Engineer: The site on urease subunit gamma from Blochmanniella pennsylvanica is mostly helical, with hydrophobic side chains scattered among charged and polar ones. How does a nanobody cover such a surface when every polar group it buries gives up water?

The target sequence is: MKLLPREKDKLLLFTAALLAEKRRNRGLKLNYPEAIALISAVILEGAREGKSVAELMDVGKNVLTRDDVMIGVPEMITNVQVEATFSDGTKLVTVHDPII

The starting nanobody is: QVQLQESGGGLVQAGGSLRLSCAASGRTATLLSVGWFRQAPGKEREFVATVFWILGTTVYADFVKGRFTLSRDNAKNMVYLQMNSLKPEDTAVYYCGAATRYYANFRPEDVEYWGQGTQVTVSS

Predicted complex (target, then binder):
């Protein structure tokens, strides 16, 4: 089976998010790509479930705390931007400083 | 605000089963953690199980040991706790708790909204 680049990127994102979730549940601190993947996946799934951009901007800030990630990761993530498909079209969701 | 209402408690013999329900209503769109807690007489409220609302990932306390299964119905804003192989030590008031933040280690002090509780009594 051959996937388009965009399809490969989405598969990698969700795979990384699922792994991040399992690691967090085991008590491991998440690294930068894991944190990004988990926050991004929450935004994509929230959009798929019908949440608004405004709701997702709030939700995205509540996914991970400083204690959930390795030292320095919160400062490395100044924003997370995700292009998501909503019932009324594709929109950009930007979550600023998602880990405080 | 968010309102939580538990149901399904009751009296059951050891080895039996019960299914608890938690109905969430109000401003539920930003909830990320919904879970079950329990409190036996004279003890502190303790974590039983939680679900990460958007992704559906579940986490269980160690004492559950596969006997309880948490599930959700997003369309109905319902969370269910199927309790099998019940033991007398499972006797407690069971509470539904929710928060707007994701917690893998969801503790009673992290809960923002509580239900009123439903009594589960397991006779020997």
């Amino acid at each position: 089976m051959k996937l388009l680049p965009r399809e490969k990127d989405k598969l990698l994102l969700f795979t990384a998010a699922l792994l991040a979730e399992k690691r967090r549940n085991r008590g491991l601190k998440l690294n930068y790509p894991e944190a990004i993947a988990l926050i991004s996946a929450v935004i994509l799934e929230g959009a798929r479930e019908g949440k608004s951009v405004a709701e997702l901007m709030d939700v995205g800030k509540n996914v991970l705390t400083r204690d959930d990630v390795m030292i320095g990761v919160p400062e490395m993530i100044t924003n997370v931007q995700v292009e998501a498909t909503f019932s009324d079209g594709t929109k950009l969701v930007t979550v600023h400083d998602p880990i405080i | 605000q968010v309102q939580l209402q538990e149901s399904g408690g009751g009296l059951v013999q050891a080895g039996g089963s019960l299914r608890l329900s938690c109905a969430a209503s109000g401003r539920t769109a930003t909830l990320l953690s919904v879970g079950w807690f329990r409190q036996a007489p004279g003890k502190e409220r303790e974590f039983v199980a939680t679900v990460f609302w958007i992704l559906g990932t579940t986490v269980y306390a160690d004492f559950v040991k596969g006997r309880f299964t948490l599930s959700r119905d997003n369309a109905k804003n319902m969370v269910y706790l199927q309790m099998n192989s019940l033991k007398p030590e499972d006797t407690a008031v069971y509470y539904c708790g929710a928060a707007t933040r994701y917690y893998a280690n969801f503790r009673p002090e992290d809960v923002e909204y509580w239900g009123q509780g439903t009594q589960v009594t397991v006779s020997s």

Analyst: We can examine that mutation by mutation. All structures and binding outcomes here are computed, with no experiment behind them. Numbering runs sequentially along each chain, not by an antibody scheme.

Engineer: Does R101->I, in CDR3, make this nanobody a better binder?

Analyst: No, it is predicted to be a far worse one. Arginine hydrogen-bonds to target N62 and lies against N62 and T65. With isoleucine, no reliable bound arrangement emerges. A short, branched hydrocarbon probably suits this polar patch poorly.

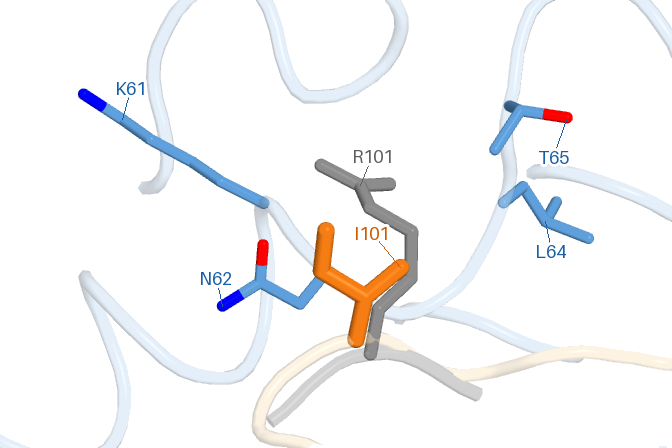
R101->I laid onto the earlier pose near target N62 and T65, with the old side chain gray, the new one orange and target residues blue. Throughout, dashed lines are the polar contacts of just the one model drawn; the description keeps to bonds found in a majority of the models.

Engineer: I54->M + R101->K: keep or toss?

Analyst: Toss; predicted binding worsens. In CDR2, methionine retains isoleucine's contacts with target V42, E45 and G46 but loses K51, and binder L55 leaves target V42. Lysine touches target N62 without arginine's hydrogen bond or its reach to T65. Both swaps look conservative, yet both shed contacts, so either could be responsible.

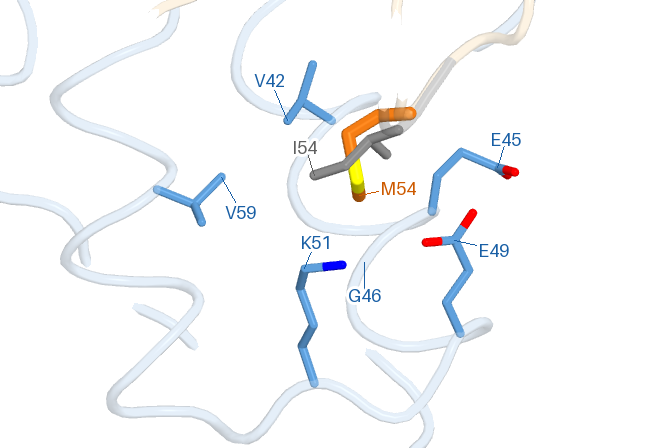
I54->M beside target V42, E45, G46 and K51.

Engineer: Would I54->W + R101->Y strengthen the grip?

Analyst: No, the modelled grip is far weaker. The complex is too uncertain to say what replaces the isoleucine's packing or the arginine's hydrogen bond. Bulky rings may be hard to accommodate, but this trial cannot separate their effects.

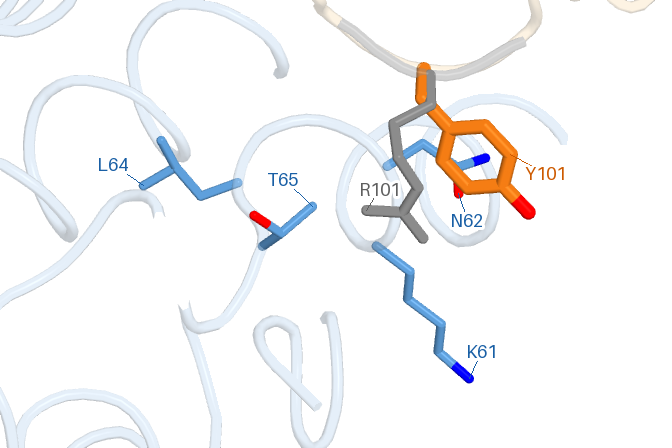
R101->Y laid onto the earlier pose near target K61, N62, L64 and T65.

Engineer: Does T100->K, in CDR3, do anything to binding?

Analyst: Yes, it greatly strengthens predicted binding. Threonine only grazes target N62, whereas lysine forms a salt bridge with target D58, and binder T30 also settles against D58. A longer, positive side chain plausibly suits this acidic spot. This becomes the best design so far.

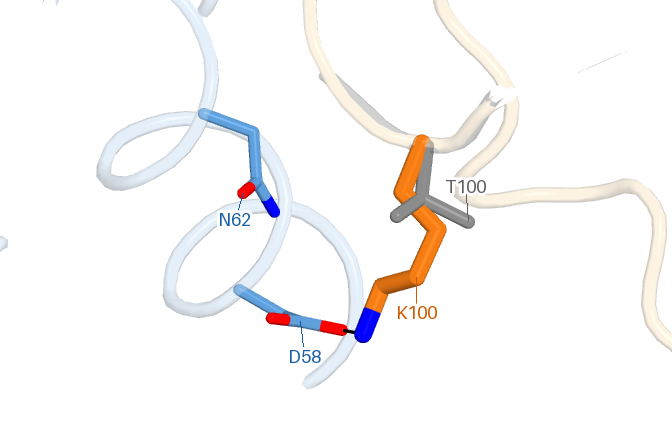
T100->K with target D58 and N62.

Engineer: Building on that, does F52->N + Y102->L make the binder stick better?

Analyst: Yes, predicted binding improves, and both mutations carry forward. In CDR2, phenylalanine rests against target E21 and V42; asparagine instead hydrogen-bonds to E21, likely making a better neighbour for a carboxylate. In CDR3, leucine gives up tyrosine's hydrogen bonds to target E21 and N25, keeps its packing with R24 and V63 and its backbone pairing with N62, and adds a backbone hydrogen bond to R24. Binder L55 also reaches target A41. This trial alone credits neither mutation.

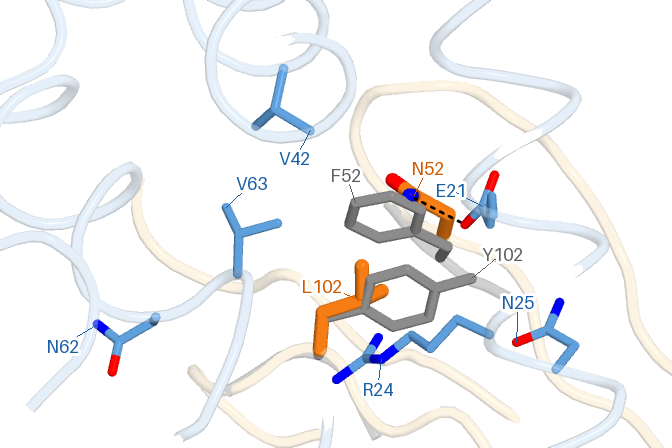
F52->N + Y102->L among target E21, R24, N25, V42, N62 and V63.

Engineer: Does L102->E make that design a better binder?

Analyst: No, a far worse one in the prediction. Glutamate forms a salt bridge with target R24, where leucine simply packs, but it also sits close to target E21. Repulsion and the cost of burying a charge probably outweigh the new pairing.

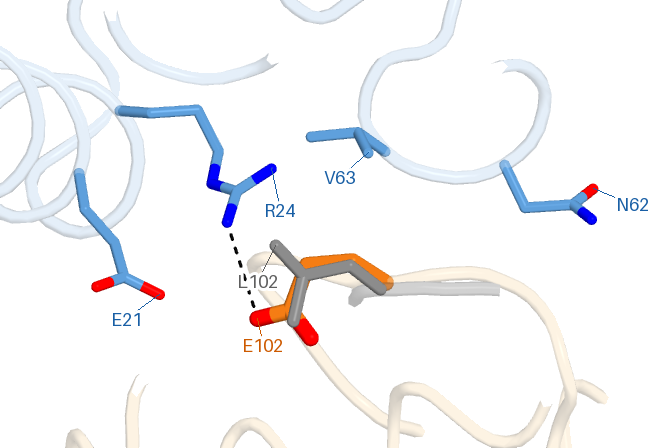
L102->E with target E21, R24, N62 and V63.

Engineer: N52->F + K100->R: keep or toss?

Analyst: Toss; computed binding falls sharply. Phenylalanine trades the hydrogen bond to target E21 for contact with N25. Arginine loses the bridge to target D58 and only skims N62. Binder T30, L32 and I54 also lose packing. Either mutation could be driving the decline.

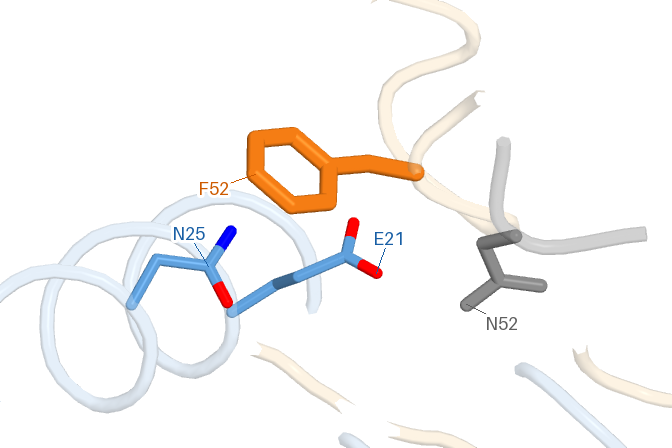
N52->F beside target E21 and N25.

Engineer: Would L102->F tighten the hold on the target?

Analyst: No, the predicted hold is much weaker. Phenylalanine still meets target R24 and pairs with the N62 backbone, but loses V63 and the backbone hydrogen bond to R24. Binder L55 also leaves target E45. The ring may seat less well than leucine, so being hydrophobic seems insufficient.

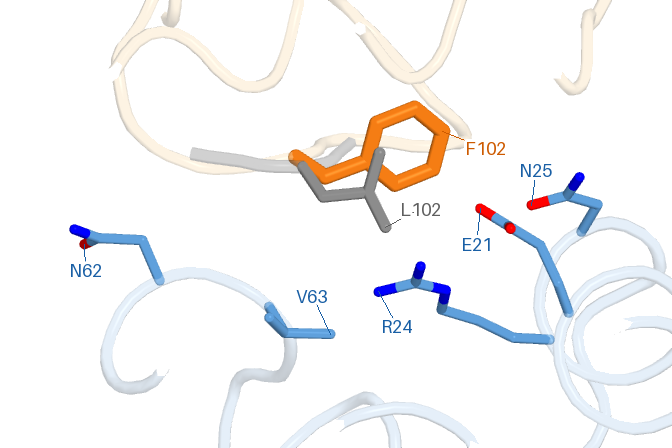
L102->F among target E21, R24, N25, N62 and V63.

Engineer: Does R101->Y + L102->Y affect binding at all?

Analyst: Yes, it weakens modelled binding. Y101 touches target N62 but lacks arginine's hydrogen bond and T65 contact. Y102 gains hydrogen bonds to target E21 and N25, while binder N52 loses its bond to E21 and binder T30 leaves target D58 and V59. The gains apparently fail to cover the losses.

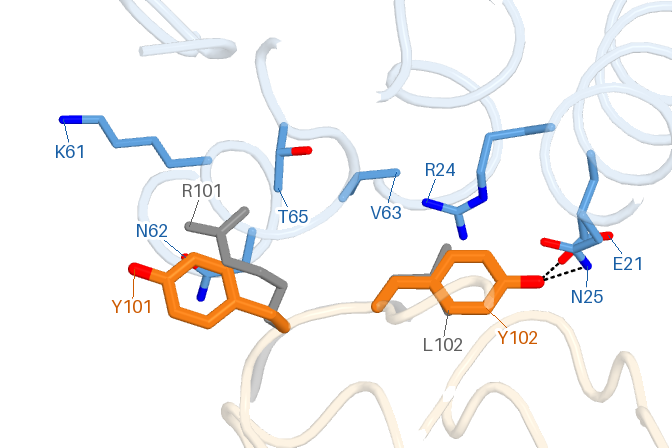
R101->Y + L102->Y with target E21, R24, N25, N62 and T65.

Engineer: Does L32->D + K100->V help the binder stick?

Analyst: No, predicted binding is far worse, with no dependable placement on the target. In the best design so far, L32 in CDR1 covers target V59, N62 and V63. Aspartate would put a charge against those valines, while valine at 100 removes the positive charge near target D58. Either could hurt.

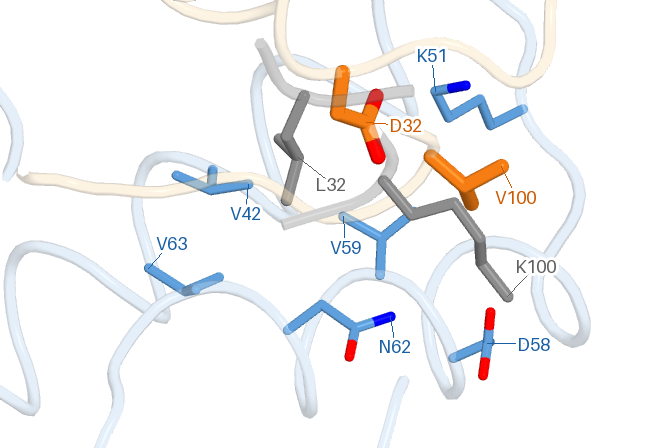
L32->D + K100->V near target D58, V59, N62 and V63.

Engineer: Does L102->Y alone make a better binder?

Analyst: No, it is predicted to be about the same, so leucine stays. Tyrosine preserves leucine's contacts and hydrogen-bonds to target E21 and N25, but binder N52 and R101 lose their hydrogen bonds, perhaps an even trade. Its hydroxyl may explain why this ring is tolerated where phenylalanine is not. The result also points to R101->Y as the liability in the double-tyrosine trial.

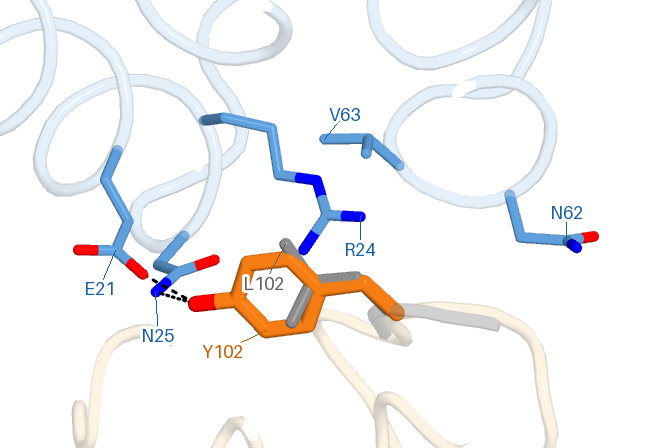
L102->Y among target E21, R24, N25, N62 and V63.

Engineer: L102->G: keep or toss?

Analyst: Toss; binding is expected to worsen. The backbone hydrogen bonds with target R24 and N62 survive, but no side chain remains to cover R24 and V63. Glycine costs less than glutamate or phenylalanine, suggesting that a gap here is less harmful than a mismatch.

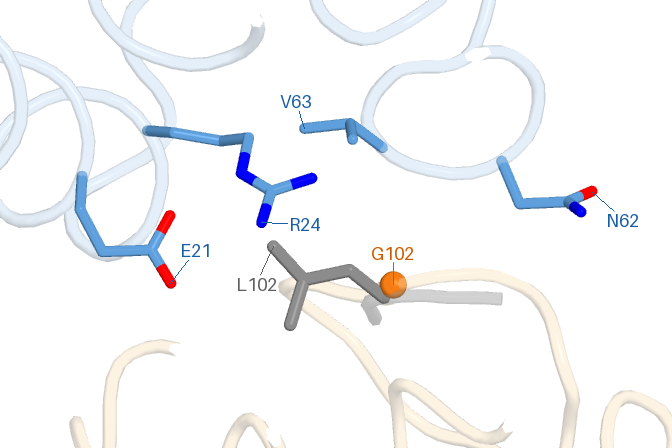
L102->G with target E21, R24, N62 and V63.

Engineer: Would Y103->F, in CDR3, strengthen the grip?

Analyst: No, predicted binding stays roughly where it is, and tyrosine remains. Either ring only brushes target R24, so the hydroxyl appears to contribute little.

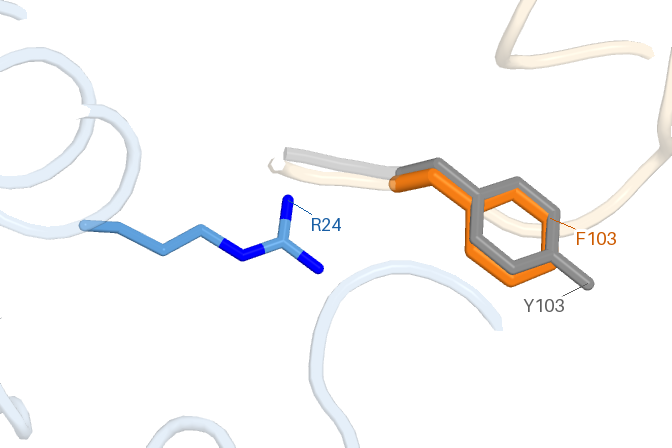
Y103->F beside target R24.

Engineer: Does N52->F on its own do anything to binding?

Analyst: Yes, it greatly weakens computed binding. Phenylalanine again abandons the hydrogen bond to target E21 and leans on N25. Binder L55 shifts from target A41 and E45 to E21, and binder T30 leaves target D58. Since L102->Y loses the same hydrogen bond harmlessly, the ring's bulk and the disturbed packing may matter more. This supports F52->N as the useful half of its earlier pair.

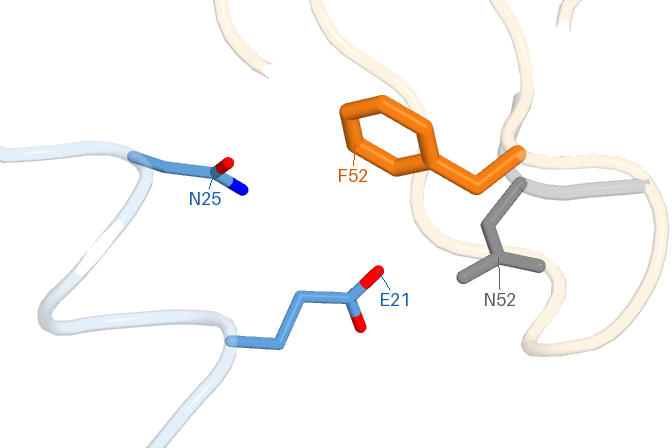
N52->F with target E21 and N25.

Engineer: Does K100->R alone make the binder stick better?

Analyst: No, modelled binding is about level, and lysine stays. Arginine loses the salt bridge to target D58 and hardly meets N62, so the contacts do not explain the tie. Length or positive charge may count for more than that particular bridge. The damage from N52->F + K100->R therefore seems to come from position 52.

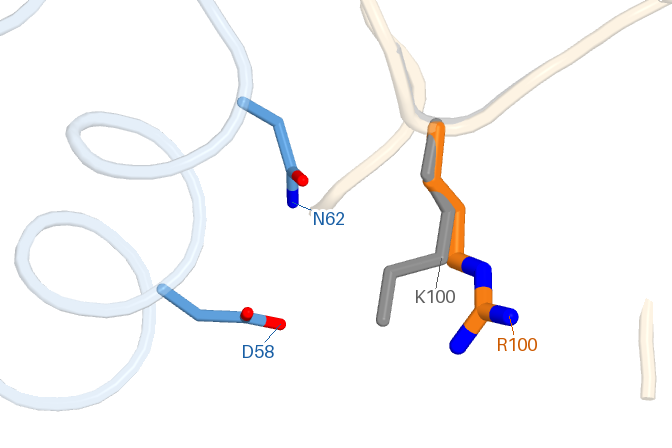
K100->R with target D58 and N62.

Engineer: Does V59->I, in the nanobody's CDR2, make it a better binder?

Analyst: No, the prediction is essentially unchanged, so valine stays. Valine scarcely reaches target N25, while isoleucine rests against it. A little more hydrocarbon beside a polar amide probably offers little.

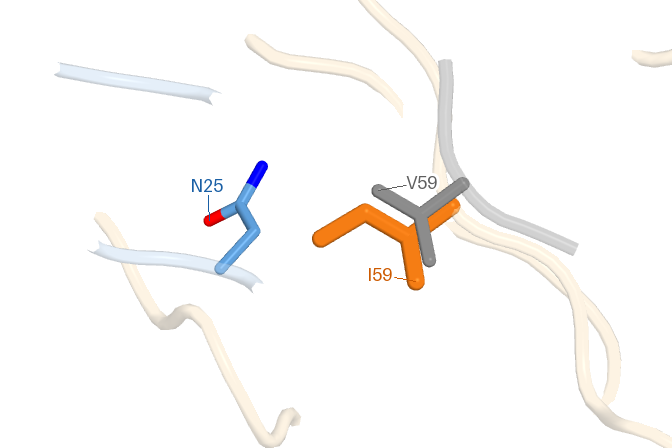
Binder V59->I beside target N25.

Engineer: Which design comes out best overall?

Analyst: The one carrying F52->N + T100->K + Y102->L. It is predicted to bind far better than the start, with a confidently modelled interface.

Its sequence is: QVQLQESGGGLVQAGGSLRLSCAASGRTATLLSVGWFRQAPGKEREFVATVNWILGTTVYADFVKGRFTLSRDNAKNMVYLQMNSLKPEDTAVYYCGAAKRLYANFRPEDVEYWGQGTQVTVSS

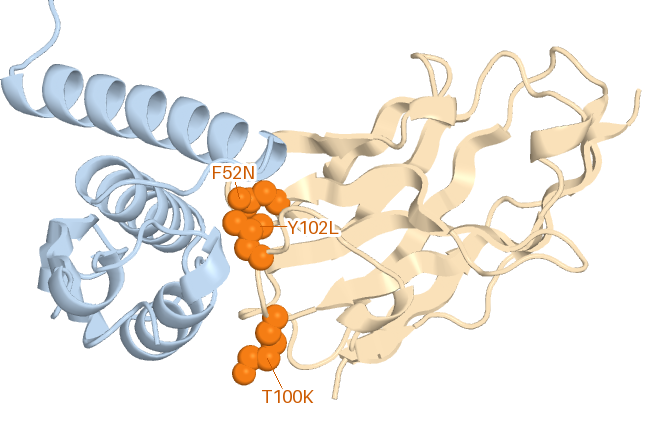
The whole final complex, with the target pale blue, the binder pale orange and the side chains that differ from the start as orange spheres.

Engineer: What does this target want from a binder?

Analyst: The predictions favor a long, positive side chain at binder position 100, near target D58, and small, polar asparagine at 52, facing target E21. They favor arginine at 101, along target N62 and T65. At 102, leucine or tyrosine covers target R24 and V63 while the backbone pairs with N62.

Binder L32, I54 and L55 supply hydrophobic packing across target V42, V59 and V63, and framework R72 and N74 engage target E49, though no trial isolates their contributions. The predictions disfavor phenylalanine at 52 or 102, glutamate or glycine at 102, and isoleucine or probably tyrosine at 101. Above all, they favor side chains that suit every neighbour and leave the surrounding packing intact.